Mutational analysis of an antibody Fv against a Cytophagales response regulatory domain

An arginine on a short loop of the target reaches between the two chains of the starting antibody Fv, where three polar side chains meet it. The target is a response regulatory domain-containing protein from Cytophagales. All structures and binding outcomes described here are computed predictions, not measurements.

Target sequence: METKHVLMIDDDEDDFLLLQIAFQQHAPWLKLTWFESSDAFLSSRVWLHQPIHLFVFDLLIGENEPHWQADLRQQIGCEAVPMVIHSGSELAGNRDDMLDEGAVDFLVKPSTTDETRQVVERMLLHVA

Starting design: VH: EVQLQQSGAEIVRSGASVKLSCAASGFGSTLVIVHWVKQRPEQGLEWIGWINPRSGSTAYAPKFQGKATMTADTSSNTAYLQLSRLTSEDTAVYFCNGKIVSDDGESSLYWGQGTTLTVSS VL: DVLMTQTPLSLPVSLGDQASISCRSSQSLLSRSGDTFLEWYLQKPGQSPKLLIYKVSDRYSGVPDRFSGSGSGTDFTLKISRVEAEDLGVYYCFQLGSDPYTFGGGTKLEIK

Folding the sequences together gives this model.
């Protein structure tokens, strides 16, 4: 399998560590890179030098403005790169809003082993 | 040709302030993030900070807190560095470095040519 | 603040020699995702710095393959396999993994 690059922005490091373990178990060819904020990602220059095949964005990050996910992708010219929302809960308005803004999926952070596999499998559908 | 164009050399008296500029050229180009870097004569490079022109967010090295103020104007695609309460230690060349995304989706890393600031007593 | 220490300060060479420049950080630059954001720059006299290497070992577009970067944790090395006249100037390492971002003190590559 060719390595695919997944870019995660989430201010909770524990969510990153859990997803990284899940990738190691279910999709080891996915390289997960994590930033705690959109500005940390932008200043790192990783988006200049490395292909990104999937964005995984937390729904809410601290002081970020509404729609920050779509704005970030537009700002760096990555609108064609799929994004999934990875949230602690699924409120109906939030799911519909993010799908309307161009997310390809809305994924609730897993609490069981079976849910963990399902989250990774749904992400894989969009990495193609 | 896309490039970062910095403002011209400045000679300014001690105690005054100066505002340096860094503009992205090229129709449809967008300045995404800008780093400012200082280089004193016969010394190395110092990172001042970065600014995200779209959001106005900034980060500063502690040494430049209170000395430097970064701003940007998205309509002119220009980032600014203001230096206050100038002393001889502020005599340096100031560089901007940033990513420019063109309207065809291409992007690259660019450095401005540098602006020489001389602080006179 | 992460202190970046470069050695040597000056590196005299003959054209065609191999050159090796060291950069040491005061703390590990390894992120929790396994990334290391360490860059190498060349600044020629009267010019702006130019990026050579990013992420420790990845060559930037247009950089000749005689340049290579290596290292991990706190110890990093830039090698030039056969020095050419266009390679002369001052080399800087730069870390952008930890705020505030910091440059090394520089290494001048010059003719013996």
């Amino acid at each position: 399998m060719e390595t695919k690059h997944v870019l995660m922005i989430d201010d909770d490091e524990d969510d990153f560590l859990l997803l990284q373990i899940a990738f190691q178990q279910h999709a080891p060819w996915l390289k997960l890179t994590w930033f705690e904020s959109s500005d940390a990602f932008l200043s790192s220059r990783v988006w200049l030098h490395q292909p990104i095949h999937l964005f995984v964005f937390d729904l809410l990050i601290g002081e970020n403005e509404p729609h920050w996910q779509a704005d970030l992708r537009q700002q760096i010219g990555c609108e064609a790169v799929p994004m999934v929302i990875h949230s602690g809960s699924e409120l109906a308005g939030n799911r519909d809003d993010m799908l309307d803004e161009g997310a390809v999926d809305f994924l609730v952070k897993p609490s069981t082993t079976d849910e963990t596999r399902q989250v990774v499998e749904r992400m894989l559908l969009h990495v193609a | 040709e896309v490039q970062l164009q910095q403002s011209g050399a400045e000679i300014v008296r001690s105690g005054a302030s100066v505002k340096l500029s860094c503009a992205a050229s090229g129709f449809g180009s967008t300045l995404v993030i800008v780093h400012w870097v200082k280089q004193r004569p016969e010394q190395g490079l110092e990172w001042i900070g970065w600014i995200n022109p779209r959001s106005g967010s900034t980060a500063y090295a502690p040494k430049f807190q209170g000395k430097a103020t970064m701003t940007a104007d998205t309509s002119s695609n220009t980032a600014y560095l203001q230096l206050s309460r100038l002393t001889s230690e502020d005599t340096a060349v100031y560089f901007c470095n940033g990513k420019i995304v063109s309207d065809d989706g291409e992007s690259s890393l660019y450095w401005g040519q540098g602006t020489t600031l001389t602080v006179s007593s | 603040d992460v202190l970046m220490t470069q050695t040597p300060l000056s590196l005299p060479v003959s054209l065609g020699d191999q050159a090796s420049i060291s950069c040491r950080s005061s703390q590990s630059l390894l992120s929790r995702s396994g990334d290391t954001f360490l860059e190498w720059y060349l600044q020629k006299p009267g010019q702006s710095p130019k990026l050579l290497i990013y992420k420790v070992s990845d060559r930037y577009s247009g950089v000749p393959d005689r340049f290579s970067g290596s290292g991990s944790g706190t110890d990093f090395t830039l090698k030039i396999s056969r020095v050419e006249a266009e390679d002369l100037g001052v080399y800087y390492c730069f870390q952008l993994g930890s705020d505030p971002y910091t440059f090394g003190g520089g290494t001048k590559l010059e003719i013996k």

Binder residues carry the prefix H: (heavy chain) or L: (light chain), and unprefixed residues belong to the target. Numbering is sequential along each chain and follows no antibody scheme.

The arginine, Arg45, forms a salt bridge with L:Glu39 and hydrogen bonds with H:Asn97 and L:Tyr41. Around it, the heavy chain covers Asp39, Leu42, Trp47 and Leu48, while the light chain reaches Glu13, Lys31, His49 and Gln50. Each candidate carries one mutation and is compared with the current lead, initially the starting design.

(1) Against the target, the L:Arg32Tyr candidate is predicted to perform far worse than the current lead. L:Arg32, in CDR-L1, forms a salt bridge with Glu13 on a target helix. Tyrosine cannot supply that positive charge, which may explain the loss, although the candidate has no reliable pose from which to read new contacts. Arginine stays.

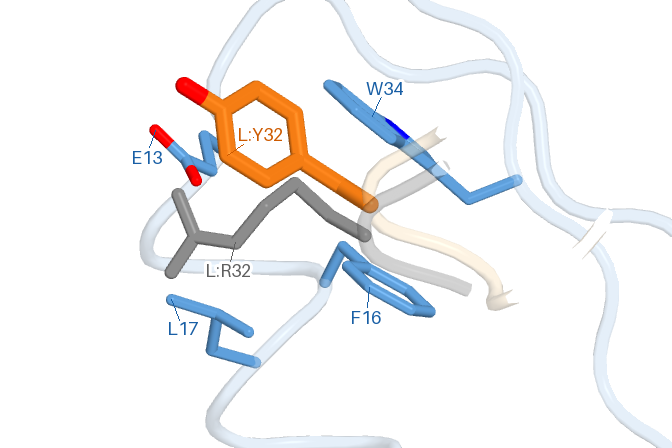
L:Arg32Tyr near Glu13, Phe16, Leu17 and Trp34, with the old side chain in gray, the new one in orange and target residues in blue. The close-ups each come from a single predicted structure, whose polar contacts are dashed; the text goes by what most predictions agree on, which may be fewer bonds.

(2) For H:Asn52Arg, the computed verdict is a large loss. The compact amide of H:Asn52, in CDR-H2, hydrogen bonds to Asp39 and Gln75. Arginine could in principle pair with Asp39, but the candidate cannot be placed on the target with confidence. The position plausibly needs a polar group of a particular reach, and asparagine is retained.

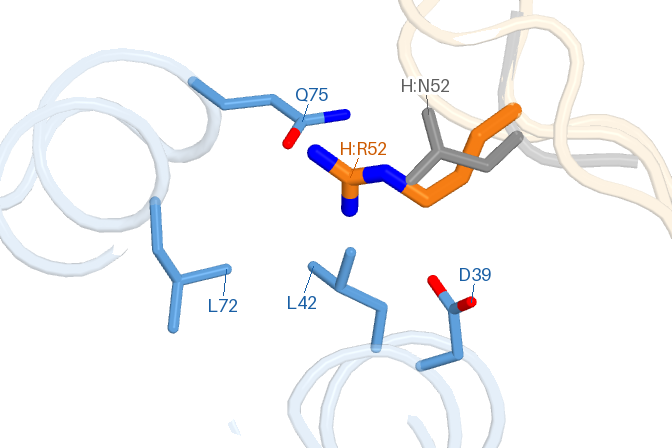
H:Asn52Arg laid onto the earlier design's pose, with Asp39, Leu42, Leu72 and Gln75.

(3) The L:Tyr101Phe candidate is modelled to engage the target about as strongly as the current lead does. Removing the hydroxyl from this CDR-L3 residue costs a hydrogen bond to Ser43, while the ring still rests against that serine. The bond therefore seems to add little. The mutation is not carried forward.

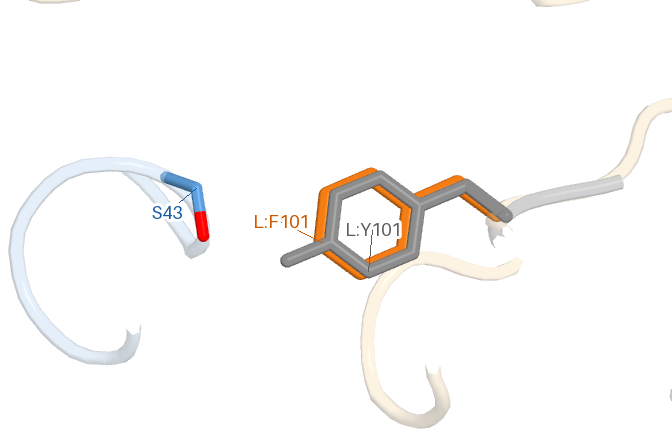
L:Tyr101Phe beside Ser43.

(4) After L:Tyr54Ile, the binder is expected to roughly match the current lead in affinity. The framework tyrosine lies against His49 and hydrogen bonds to its backbone. Isoleucine keeps only the packing, and L:Asp58 also comes into contact with the histidine, which may offset the lost bond. The lead is unchanged.

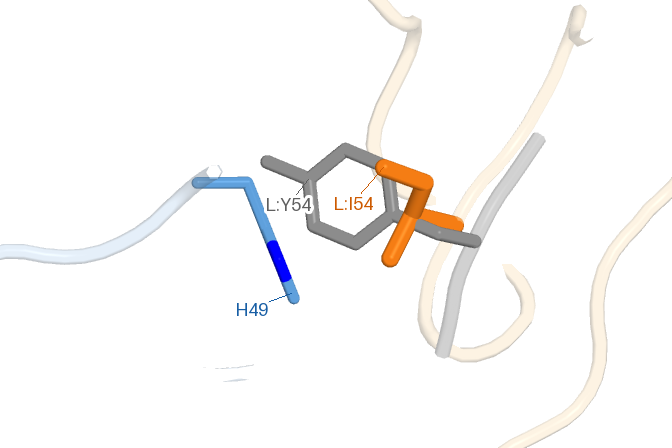
L:Tyr54Ile beside His49.

(5) Per the model, H:Lys99Asn probably enhances recognition of the target. At this CDR-H3 position, both side chains contact Trp47 and Leu48. The gains lie elsewhere: H:Val101 and H:Ser107 close against Trp47, and L:Asp35 against Thr33. A shorter, uncharged residue may let the loop settle around the tryptophan while removing a positive charge near Arg45. This candidate becomes the current lead.

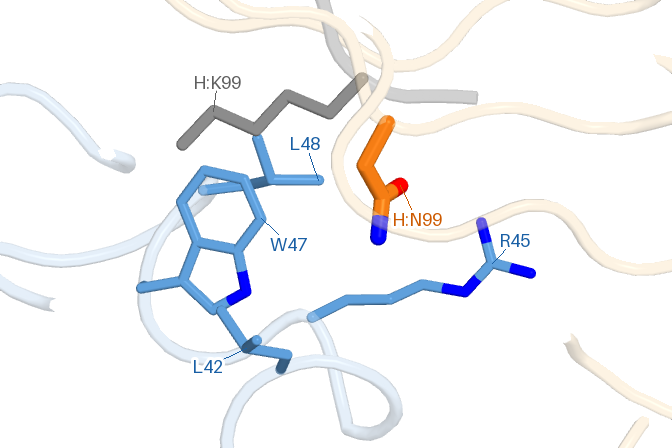
H:Lys99Asn among Leu42, Arg45, Trp47 and Leu48.

(6) Against the target, L:Lys55Leu is predicted to perform on par with the current lead. The CDR-L2 lysine both touches Gln50 and hydrogen bonds to it. Leucine preserves the contact without the bond, and L:Phe37 gains a contact with Ser44. The lysine's amino group appears dispensable, but the exchange brings no clear benefit and is not kept.

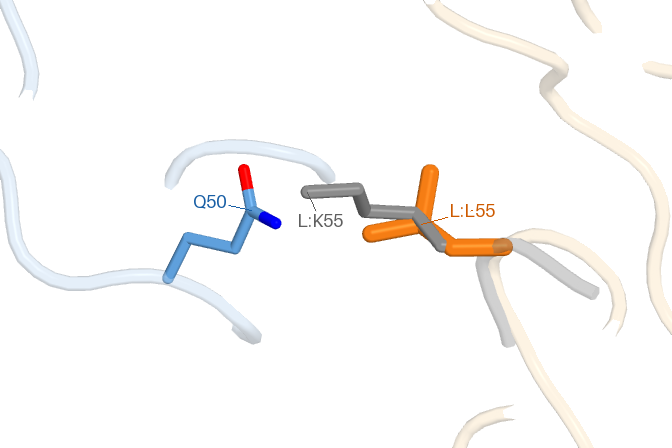
L:Lys55Leu beside Gln50.

(7) For L:Ser33Ala, the computed verdict is a loss. In the current lead, this CDR-L1 serine sits against Phe16 and Thr33. Alanine keeps the Phe16 contact and makes a backbone hydrogen bond to Gln20, but leaves Thr33. L:Asp35 also loses its hydrogen bond and packing with Thr33, and L:Lys55 its bond to Gln50. The small polar serine may help seat the loop along the target strand, and it stays.

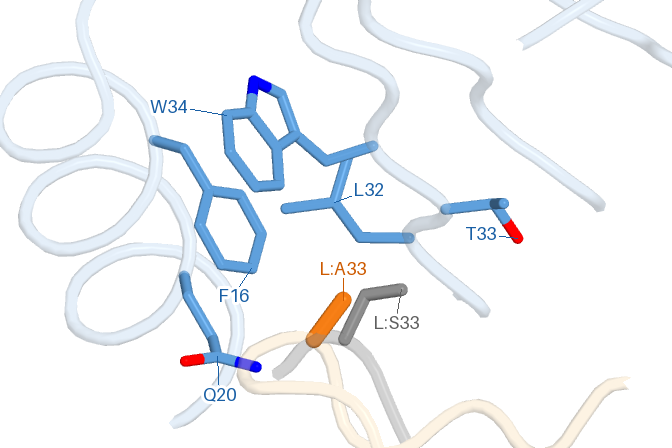
L:Ser33Ala with Phe16, Gln20, Leu32, Thr33 and Trp34.

(8) The L:Ser33Ile candidate is modelled to engage the target far less strongly than the current lead does. Serine's contacts with Phe16 and Thr33 give way to a complex too uncertain to interpret. Like alanine, isoleucine lacks the hydroxyl, and its branched bulk may also crowd the space between the target's helix and strand. The mutation is dropped.

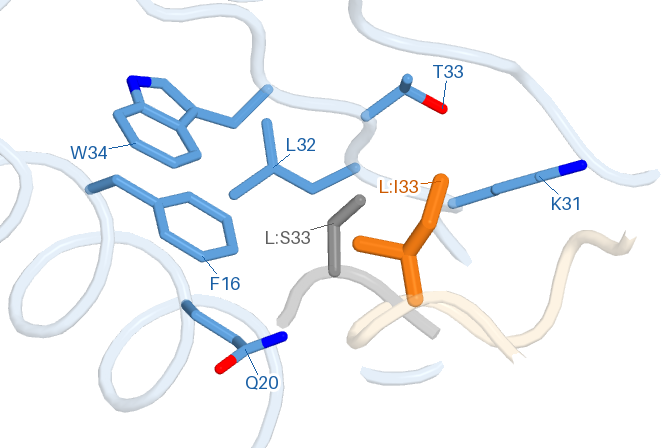
L:Ser33Ile with Phe16, Gln20 and Lys31 through Trp34.

(9) After H:Asn52Ser, the binder is expected to lose affinity relative to the current lead. Asparagine hydrogen bonds to Asp39, whereas serine only grazes Asp39, Leu42 and Gln75. Together with the arginine result, this suggests that polarity alone is insufficient and that the donor must sit at a suitable distance from the carboxylate. Asparagine remains.

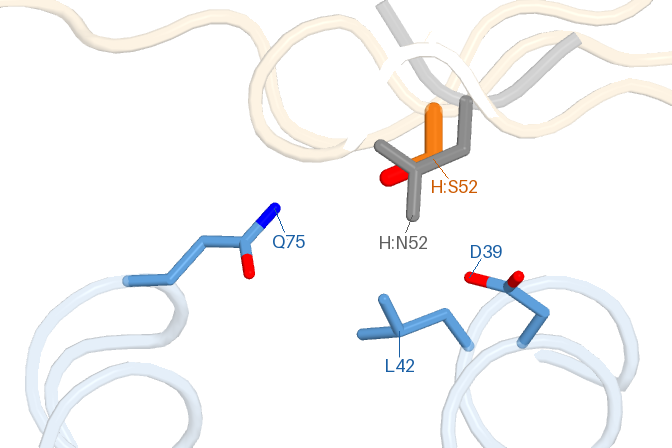
H:Asn52Ser with Asp39, Leu42 and Gln75.

(10) Per the model, L:Ser31Asp probably improves recognition of the target. Neither residue at this CDR-L1 position makes a lasting target contact, and two nearby packing contacts disappear, L:Ser33 with Phe16 and L:Asp35 with Thr33. The contacts do not explain the gain, though an effect on the loop's shape or charge is possible. The candidate becomes the current lead, carrying L:Ser31Asp alongside H:Lys99Asn.

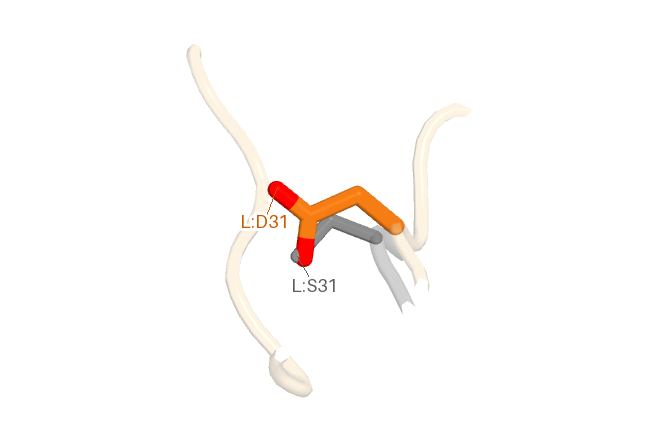
L:Ser31Asp, with no target residue close enough to be drawn.

(11) Against the target, L:Asp35Pro is predicted to perform far worse than the current lead. The aspartate ties CDR-L1 to a target strand through a salt bridge with Lys31 and a hydrogen bond to Thr33. Proline's side chain can make neither, and its ring restricts the backbone. No dependable binding geometry emerges, so these possible causes cannot be separated. Aspartate is retained.

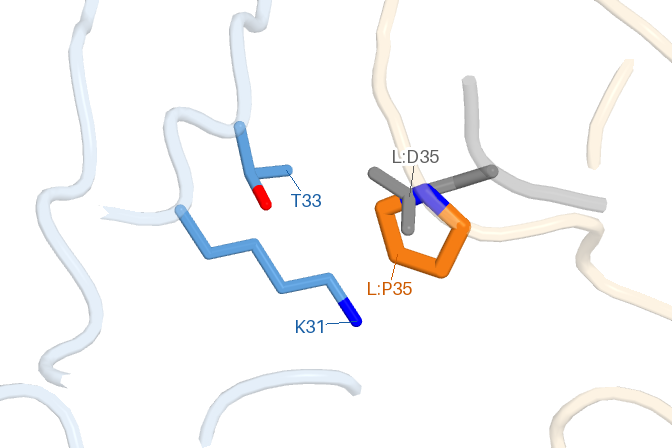
L:Asp35Pro with Lys31 and Thr33.

(12) For H:Asn97Tyr, the computed verdict is a loss. The asparagine, at the base of CDR-H3, hydrogen bonds to Arg45, which tyrosine hardly contacts. Packing is also lost between H:Arg54 and Gln75, H:Val101 and Trp47, and L:Phe37 and Val46. Losses across both chains suggest that the large ring fits poorly beside the arginine and shifts the wider interface. The lead stands.

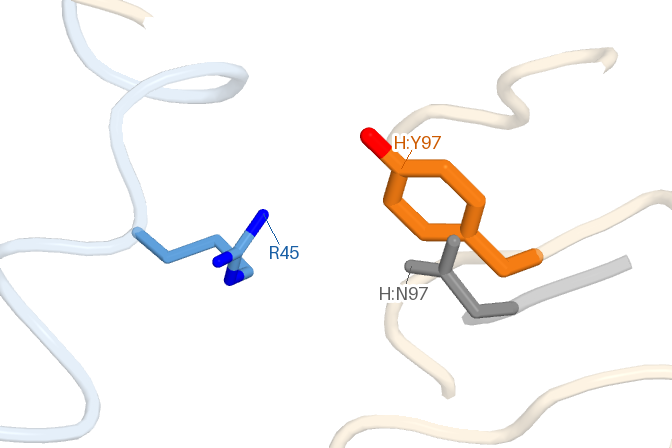
H:Asn97Tyr beside Arg45.

(13) The L:Gly34Leu candidate is modelled to engage the target about as strongly as the current lead does. Glycine only brushes Lys31, and leucine makes similarly marginal contact with Gln20 and Lys31. This CDR-L1 position apparently has room for a larger side chain but offers it little surface to bury. Glycine is kept.

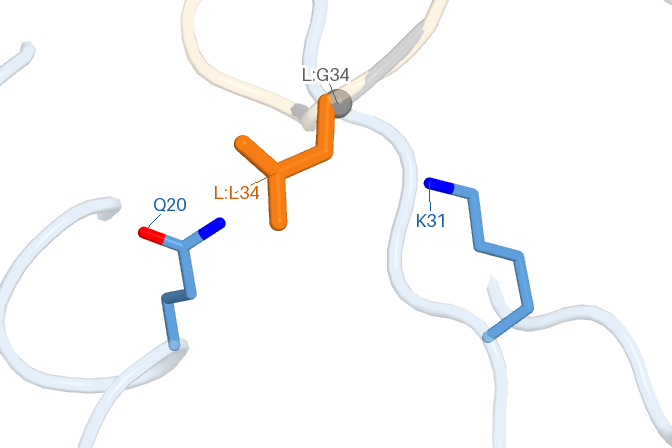
L:Gly34Leu with Gln20 and Lys31.

(14) After L:Tyr54Met, the expected affinity is close to that of the current lead. Tyrosine at this stage simply lies against His49, while the flexible methionine reaches Arg45 and Leu48 as well. New hydrogen bonds join H:Ser107 to Trp47 and L:Asp58 to His49, and L:Lys55 meets His49. However, H:Val101 leaves Trp47 and L:Tyr60 leaves His49. The changes appear to cancel, and the mutation is not adopted.

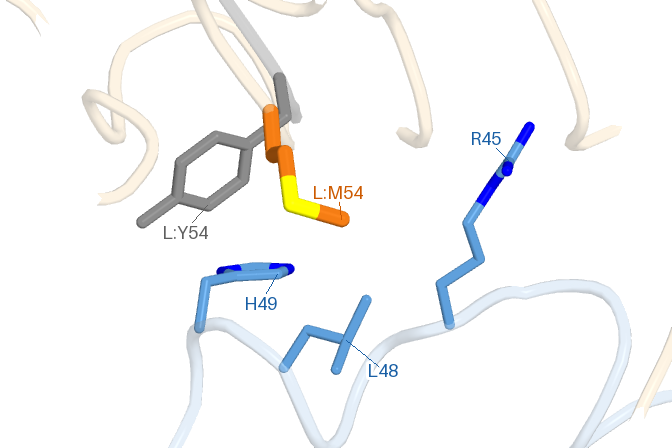
L:Tyr54Met with Arg45, Leu48 and His49.

(15) Per the model, H:Asn99Val probably enhances recognition of the target. Valine keeps asparagine's contacts with Trp47 and Leu48 and adds Arg45. H:His35 now touches Ser43 and hydrogen bonds to its backbone, and H:Ser107 bonds to Trp47. Packing lapses between H:Val32 and Leu42, H:Val101 and Trp47, and L:Leu96 and Arg45. The progression from lysine through asparagine to valine suggests that this largely hydrophobic patch prefers a compact, nonpolar partner. The mutation is kept.

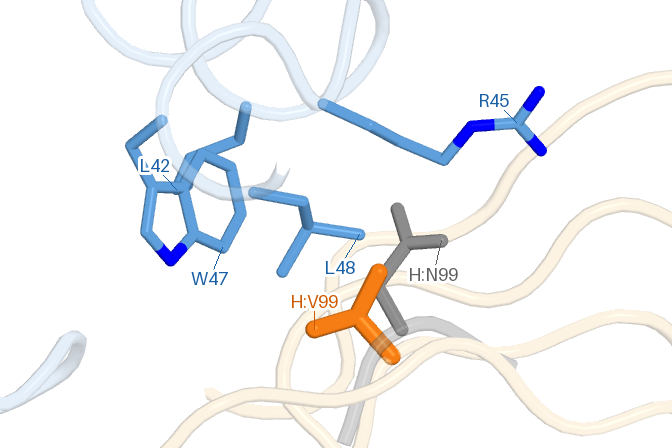
H:Asn99Val among Leu42, Arg45, Trp47 and Leu48.

Candidate 15 is the best design overall. It differs from the start by H:Lys99Val and L:Ser31Asp, has a confidently modelled interface, and is predicted to bind far better than the starting design.

Final design: VH: EVQLQQSGAEIVRSGASVKLSCAASGFGSTLVIVHWVKQRPEQGLEWIGWINPRSGSTAYAPKFQGKATMTADTSSNTAYLQLSRLTSEDTAVYFCNGVIVSDDGESSLYWGQGTTLTVSS VL: DVLMTQTPLSLPVSLGDQASISCRSSQSLLDRSGDTFLEWYLQKPGQSPKLLIYKVSDRYSGVPDRFSGSGSGTDFTLKISRVEAEDLGVYYCFQLGSDPYTFGGGTKLEIK

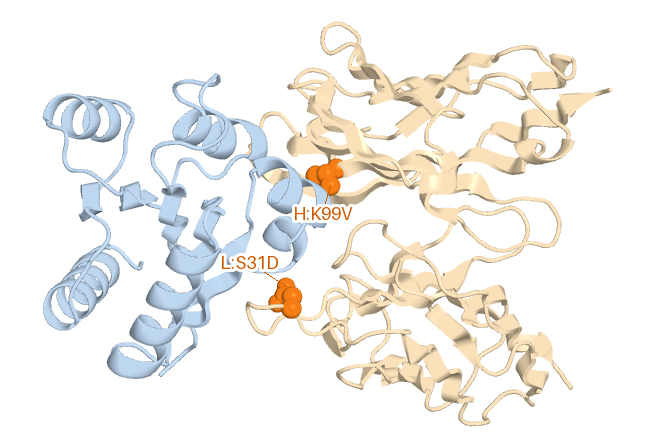
The whole final complex, with the target in pale blue, the binder in pale orange and the side chains that differ from the start as orange spheres.

The predictions favor a binder that surrounds Arg45 with polar partners (L:Glu39, L:Tyr41 and H:Asn97, of which only the last is varied here) and presents a compact, nonpolar side chain such as H:Val99 to Trp47 and Leu48. On one flank, they favor the amide of H:Asn52 facing Asp39. On the other, they favor complementary charges, L:Arg32 with Glu13 and L:Asp35 with Lys31, and the small polar L:Ser33 along the target strand. L:Asp31 is also preferred, for reasons the contacts leave open.

The tested replacements of L:Gly34, L:Tyr54, L:Lys55 and L:Tyr101 make little predicted difference, even when a hydrogen bond is lost. The changes to avoid are those that break the CDR-L1 salt bridges, put a nonpolar residue in place of L:Ser33, lengthen or shorten H:Asn52, replace H:Asn97 with a bulky ring, or return a long, positively charged side chain to the place of H:Val99.